# Designing a minibinder for a Brevibacillus EndoU domain protein

The target is a bacterial EndoU nuclease domain-containing protein from Brevibacillus.

Target sequence: MLEGEINEKGKAVGWHHEPSSRTNRIVGSQTNPDSHGVYDGVVDIFNGTSYVRKEQTSSFFPKHWSADDVMTAIYEVYVDAIPSIKPSGTEFIRKWEGRHSSGIKIEMWLDKDGRITTAYPIYEP

Starting binder: MSELERWLLEEFAELLEFARSLDGRRVEEQDLQVFSWMMHDFKEEFEARYAALGGRDEELYRKFERALNVLRRKRFRIIERLQAQNQ

Here is the predicted structure of the unmutated complex.
Amino acid sequence: MLEGEINEKGKAVGWHHEPSSRTNRIVGSQTNPDSHGVYDGVVDIFNGTSYVRKEQTSSFFPKHWSADDVMTAIYEVYVDAIPSIKPSGTEFIRKWEGRHSSGIKIEMWLDKDGRITTAYPIYEP
Amino acid sequence: MSELERWLLEEFAELLEFARSLDGRRVEEQDLQVFSWMMHDFKEEFEARYAALGGRDEELYRKFERALNVLRRKRFRIIERLQAQNQ
């Protein structure tokens, strides 16, 4: 999910680490990085033939992080991640969150088996 | 022992008992959610009380860190079981 894709509904999703794609693009200017190096931008995701505008902005991990740095951070947060809302029944809660040692808040979506399906940083200006 | 250390040991025992209660039965995603939130509450409460007392008892903090690491391993085991059960 860091590289971006087009889902089965034809919508552009993902792309949260700028160096992880050589073909996607930030359209116009991006925000100034927050105190942790996270930034936002409007993005186009390449589908192999054309660009599809992502309806929501993308938040990006710091530009100087390697892909390994990003994956390590996601996994470190996963170790201590919690549901975004306090469990109160048998409700399946997909959105989870935690805070990385860098100070970056990371949101992630888990399936019923606890697998990460997507993860991204939260821009906190 | 201090009130905070007593609290630490009691809460740790409760979380370990939760993890142990899962032995021998099918785990569910709700078990991961609840245990994750229990660990969060444990960590946040200890950190807050430790800071309020001045944050100077290094031996107590190391005991907390060791307890937290044990709980992290228990949580990861729940994840492993969830993935294995649904193969």

Every structure and outcome here is a computed prediction, and nothing rests on measured binding.

## Helix 2 and the two ends of the interface

What happens when the binder's helix 2 takes leucine 32 to glutamine and histidine 40 to valine? The mutant is a far poorer predicted binder, with no reliable placement on the target. In the parent, Leu32 rests on target Trp96 and His40 on target Ile82. Either substitution could disturb that nonpolar packing.

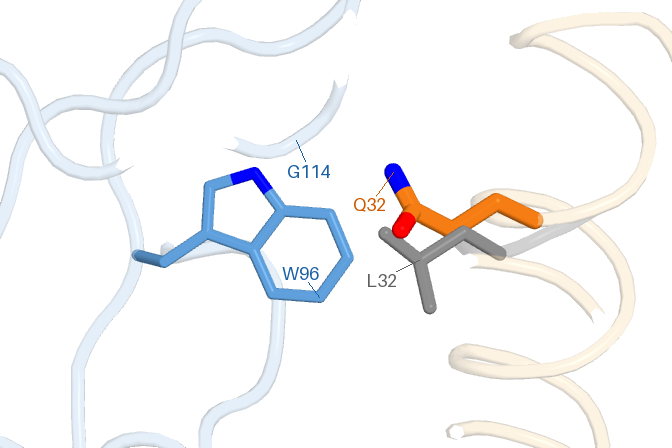
Leucine 32 to glutamine near target Trp96 and Gly114, with the old side chain gray, the new one orange and target residues blue. Throughout, dashed lines are the polar contacts of just the one model drawn; some don't hold up in repeat predictions, and the text doesn't count them.

How about glutamine 83 to tryptophan with asparagine 86 to lysine, late in helix 3? The pair ranks much worse, and the docking becomes uncertain. Binder Gln83 normally lies against target Asp113 and Arg115, while Asn86 hydrogen-bonds to Asp113. This loop may prefer modest, neutral partners.

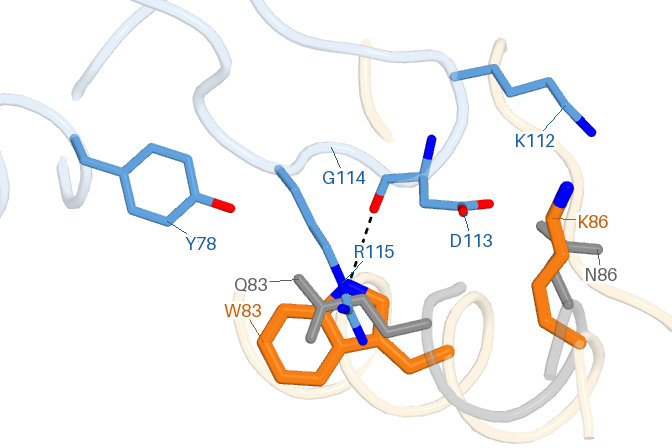
Glutamine 83 to tryptophan and asparagine 86 to lysine, by target Asp113 and Arg115.

Can helix 2 take glutamine 33 to glutamate and tryptophan 37 to leucine? This mutant falls far behind in the prediction and has no dependable pose. Both original residues cover target Pro83 and Pro87, so added charge or lost ring surface could be responsible.

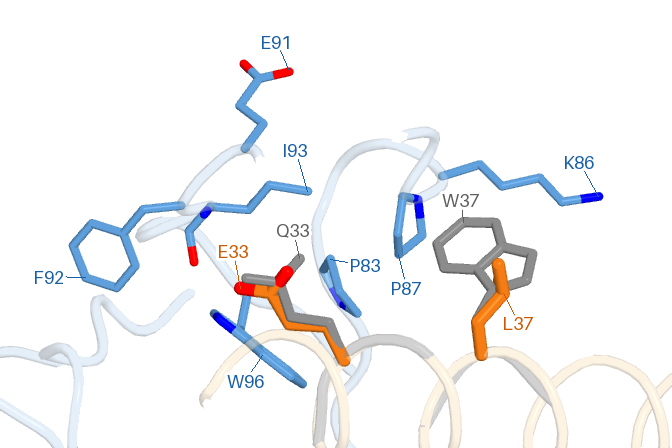
Glutamine 33 to glutamate and tryptophan 37 to leucine, overlaid on the parent's pose near target Pro83, Pro87 and Trp96.

What does leucine 32 to methionine do? It gives a better predicted binder, which becomes the parent. Met32 keeps target Trp96 and also reaches Gly114, probably because it is longer and more flexible while still nonpolar. Binder Gln33 gains a hydrogen bond to the target's Ile93 backbone, though Gln30 loses its bond to target Gly89.

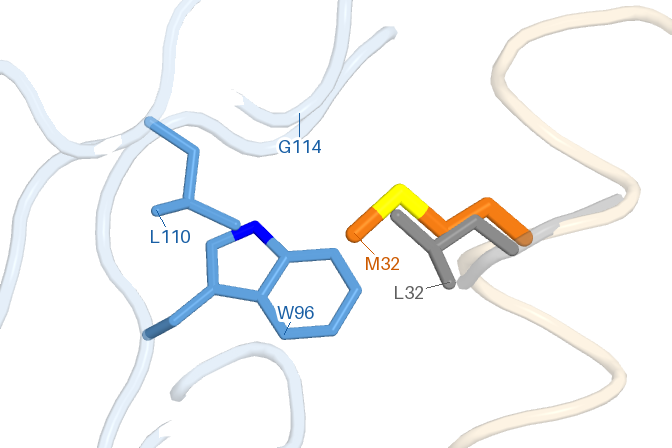
Leucine 32 to methionine beside target Trp96, Leu110 and Gly114.

## Helix 3 along the target's helix and loops

Does isoleucine 79 to leucine matter? It is expected to reduce affinity sharply. Leu79 still touches target Tyr78 and adds Gly114, but binder Met32 loses Gly114, and binder Lys43 loses a salt bridge to target Asp80. The different branching may shift how the helices sit.

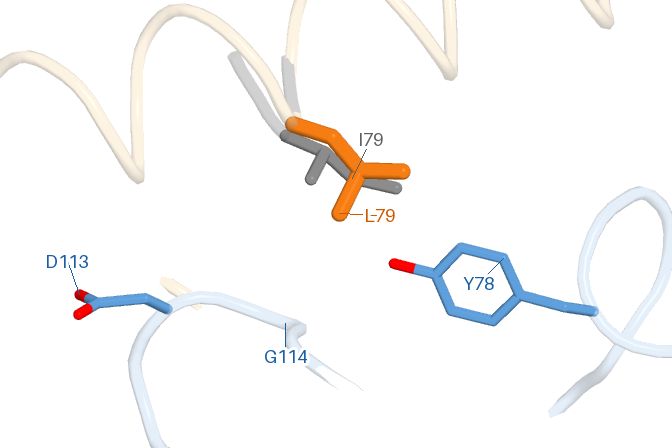
Isoleucine 79 to leucine near target Tyr78 and Gly114.

What of arginine 72 to lysine plus leucine 82 to isoleucine? By the model, this mutant is much less likely to bind, and no convincing complex forms. Binder Arg72 lies on target Val79 and pairs with Asp80, whereas Leu82 only grazes target Lys112 and Asp113. Both substitutions are conservative, and their effects cannot be separated.

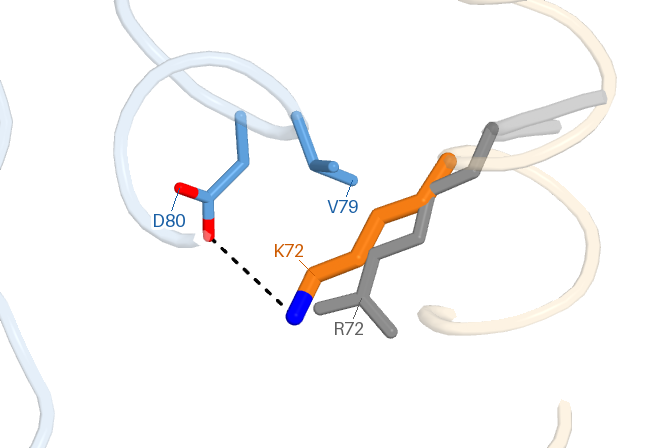
Arginine 72 to lysine beside target Val79 and Asp80.

## Binder side chains and the target's backbone

How does glutamine 33 to phenylalanine fare? It ranks far worse, leaving the binder without a clear position. The parent's Gln33 nestles among target Pro83, Pro87, Phe92, Ile93 and Trp96, and hydrogen-bonds to the backbone of Glu91 and Ile93. A purely hydrocarbon side chain presumably leaves those backbone groups unsatisfied.

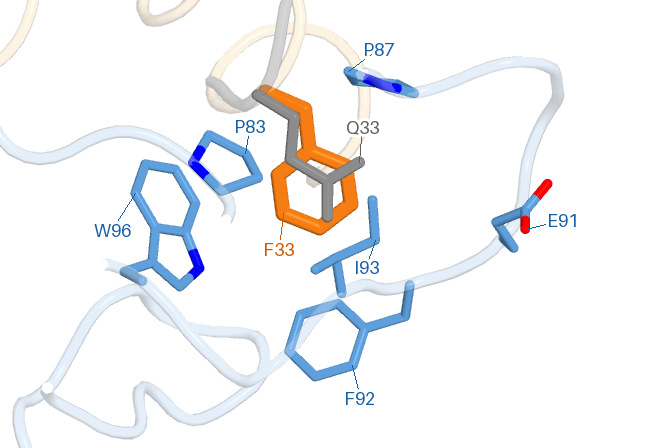
Glutamine 33 to phenylalanine among target Pro87, Glu91, Ile93 and Trp96.

And arginine 75 to lysine, on helix 3? It comes out ahead in the prediction and is carried forward. Arg75 bonds to the backbone of target Tyr78 and Val79, while Lys75 bonds to that of Val79 and Ala81. Its compact amine may fit better where the target's helix ends and exposes carbonyls.

Binder Phe76 also settles onto target Tyr78 and Val79, and binder Asp41 pairs with target Lys86. In exchange, binder Ile79 leaves Tyr78, and Trp37 loses a bond to target Ile85.

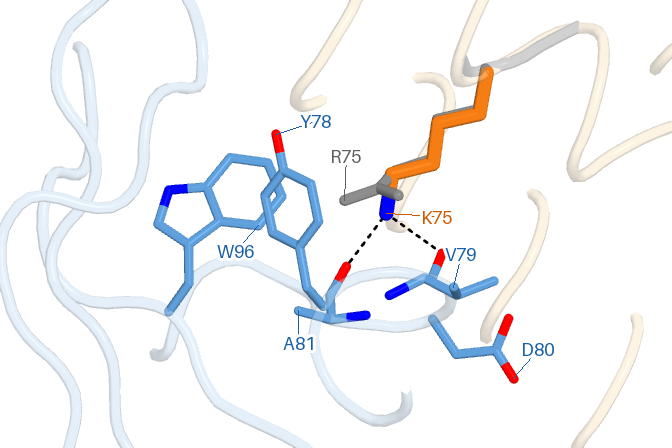
Arginine 75 to lysine near target Tyr78, Val79 and Ala81.

Where does glutamine 33 to tyrosine land? It ranks about level with the parent, which stays. Tyr33 keeps the surrounding packing and the bond to target Ile93, but not the one to Glu91, while nearby contacts show mixed gains and losses. Its hydroxyl may supply what phenylalanine lacks, although the two have different parents.

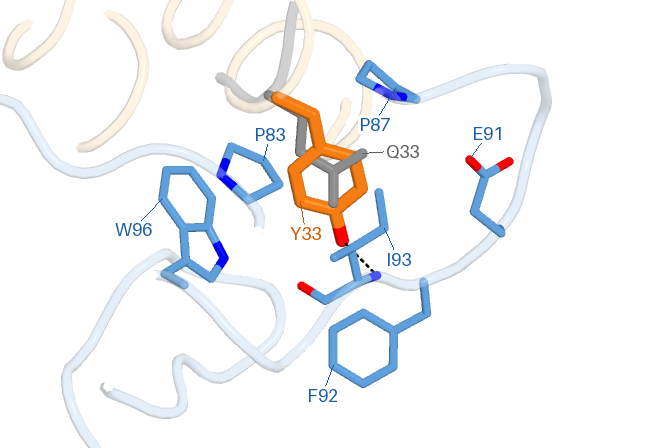
Glutamine 33 to tyrosine among target Pro87, Phe92, Ile93 and Trp96.

What follows from serine 36 to tyrosine, a turn further along? The mutant is a much poorer predicted binder, and the model cannot place it reliably. Binder Ser36 sits directly against target Trp96, probably leaving too little room for a ring.

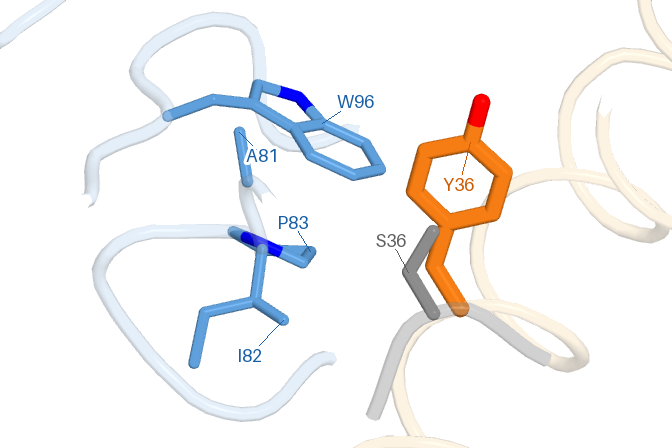
Serine 36 to tyrosine near target Ile82 and Trp96.

How does glutamine 33 to histidine compare? It comes out behind in the prediction. Like tyrosine, His33 holds the bond to target Ile93 and gives up Glu91. Since the two rings touch the same residues, the contacts do not explain why histidine does worse.

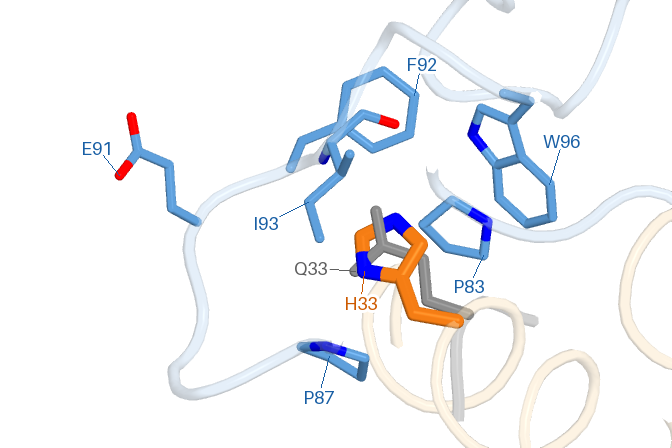
Glutamine 33 to histidine among target Glu91, Ile93 and Trp96.

What is the effect of lysine 75 to histidine? A large drop in affinity is expected. The hydrogen bonds to the target's Val79 and Ala81 backbone vanish, and His75 merely brushes Val79. It likely lacks the reach and steady positive charge that lysine and arginine share.

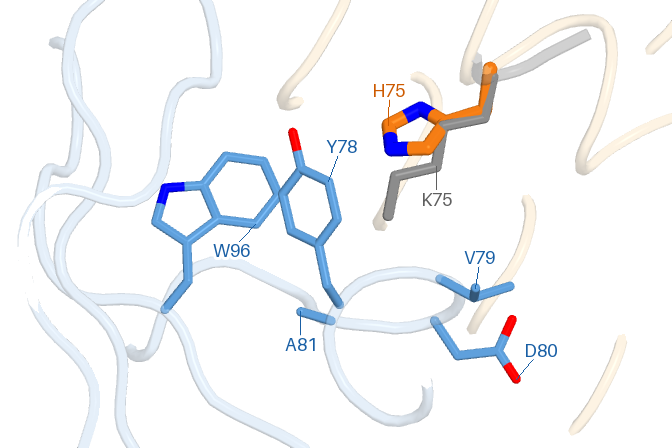
Lysine 75 to histidine near target Val79 and Ala81.

## Around the target's Asp113 and Asp80

What does leucine 82 to phenylalanine bring? It ranks far worse. Binder Leu82 hardly meets the target, whereas Phe82 presses on Asp113 and Gly114. Other helix 3 contacts appear, but binder Gln30, Met32 and Phe76 lose their hold on target Thr90, Gly114 and Tyr78, respectively. The ring may nudge the whole binder out of its seat.

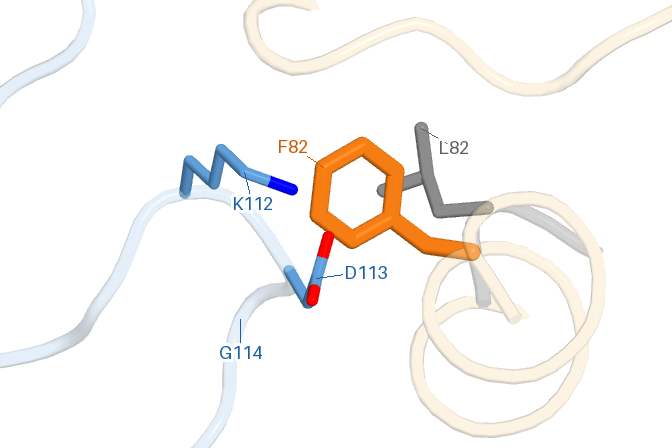
Leucine 82 to phenylalanine by target Lys112, Asp113 and Gly114.

How do lysine 75 to glutamate and glutamine 83 to lysine work together? The mutant is far less likely to bind, by the model, and finds no trustworthy pose. Glutamate cannot donate Lys75's hydrogen bonds, and lysine replaces a glutamine bonded to the target's Asp113 backbone while bringing positive charge near Arg115. Either could be costly.

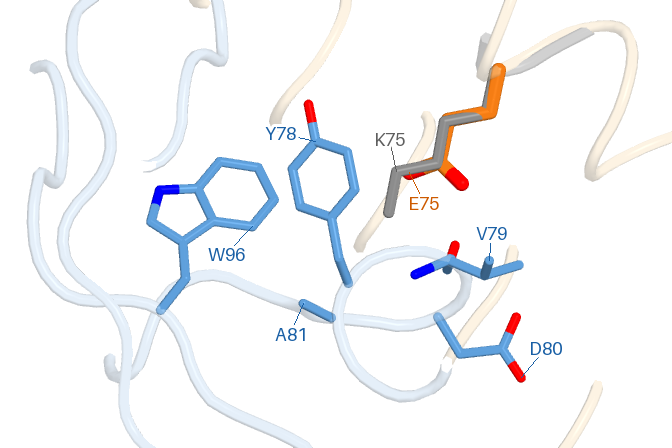
Lysine 75 to glutamate, overlaid on the parent's pose near target Val79, Asp80 and Ala81.

Does valine 34 to methionine, on helix 2, make a difference? Predicted binding is essentially unchanged, so the parent is kept. Neither side chain touches the target consistently. Binder Trp37 loses a hydrogen bond to target Pro83, and Asp41 its salt bridge to target Lys86, at no evident cost.

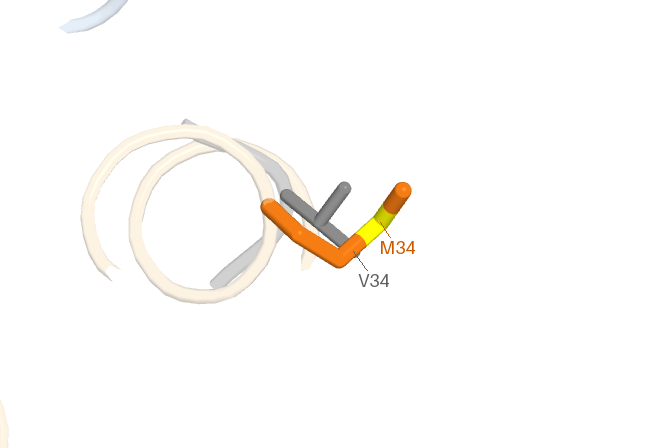
Valine 34 to methionine, with no target residue close enough to draw.

What about tryptophan 37 to tyrosine with methionine 39 to lysine? The pair is expected to enhance affinity, and this mutant becomes the parent. Tyr37 covers the same target loop as tryptophan, keeps the backbone hydrogen bond to Pro83, and adds bonds to the Ile85 and Lys86 backbone. Lys39 turns a glancing contact with target Asp80 into a salt bridge.

Binder Glu29 also pairs with target Lys112, while Asp41 releases target Lys86. Both substitutions plausibly improve the polar fit, but neither can be credited alone.

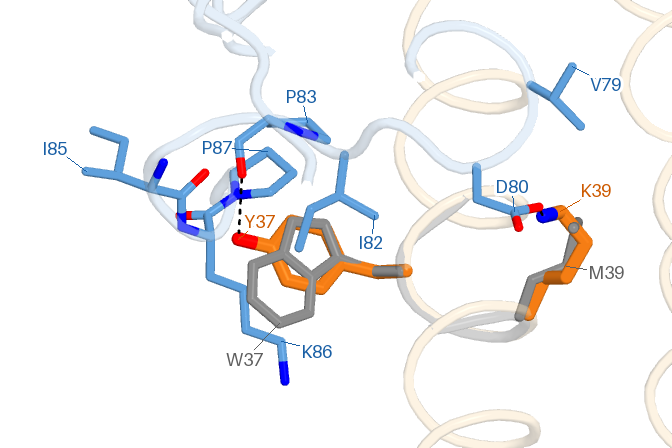
Tryptophan 37 to tyrosine and methionine 39 to lysine, near target Asp80, Pro83, Ile85 and Lys86.

How does arginine 72 to histidine turn out? It is a poorer predicted binder. His72 still touches target Val79 but forms no salt bridge with Asp80, probably because it is shorter and mostly uncharged.

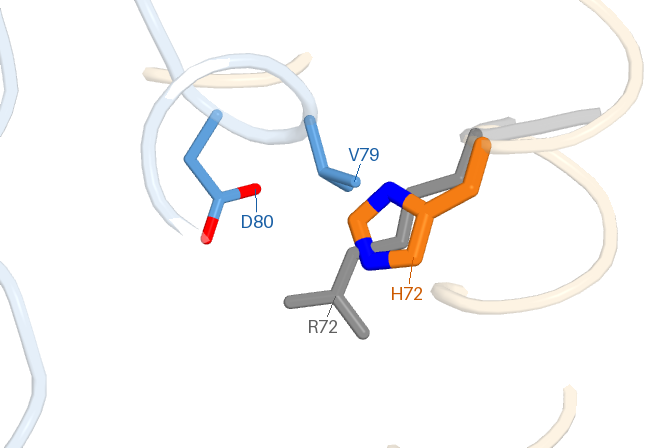
Arginine 72 to histidine beside target Val79 and Asp80.

## What this target wants from a binder

The best design carries leucine 32 to methionine, tryptophan 37 to tyrosine, methionine 39 to lysine and arginine 75 to lysine. It ranks far better than the start, with a confidently predicted interface.

Final binder: MSELERWLLEEFAELLEFARSLDGRRVEEQDMQVFSYMKHDFKEEFEARYAALGGRDEELYRKFERALNVLRRKKFRIIERLQAQNQ

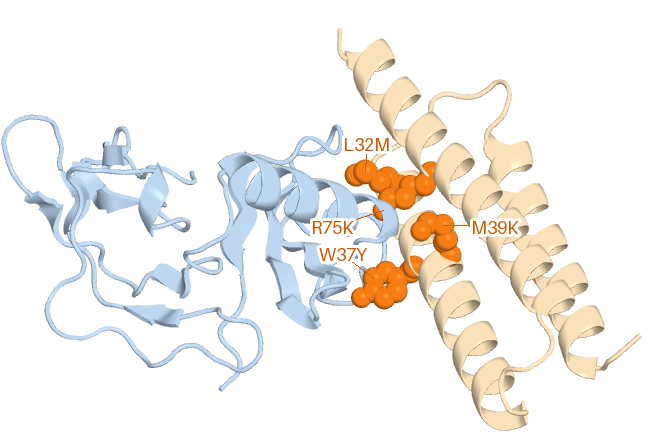
The final complex, with the target pale blue, the binder pale orange and side chains that differ from the start as orange spheres.

On the binder's helix 2, the predictions favor flexible, nonpolar Met32 and small Ser36 against target Trp96. Position 33 needs both packing and hydrogen bonding, with glutamine or tyrosine doing best. Tyr37 along the target's Ile82 to Pro87 loop and Lys39 facing Asp80 are favored as a pair.

On helix 3, they favor Arg72 for the target's Asp80 and Lys75 for the backbone of Val79 and Ala81, with binder Phe76 resting on target Tyr78 and Val79. Neutral, polar Gln83 and Asn86 hold the target's Asp113 loop, though they are changed only in paired mutants.

In the binder, the predictions argue against tyrosine at 36, phenylalanine at 33 or 82, histidine at 33, 72 or 75, and leucine in place of Ile79. Extra contact alone is no guide: the model favors side chains that fit the available space and meet the target's exposed backbone and charges.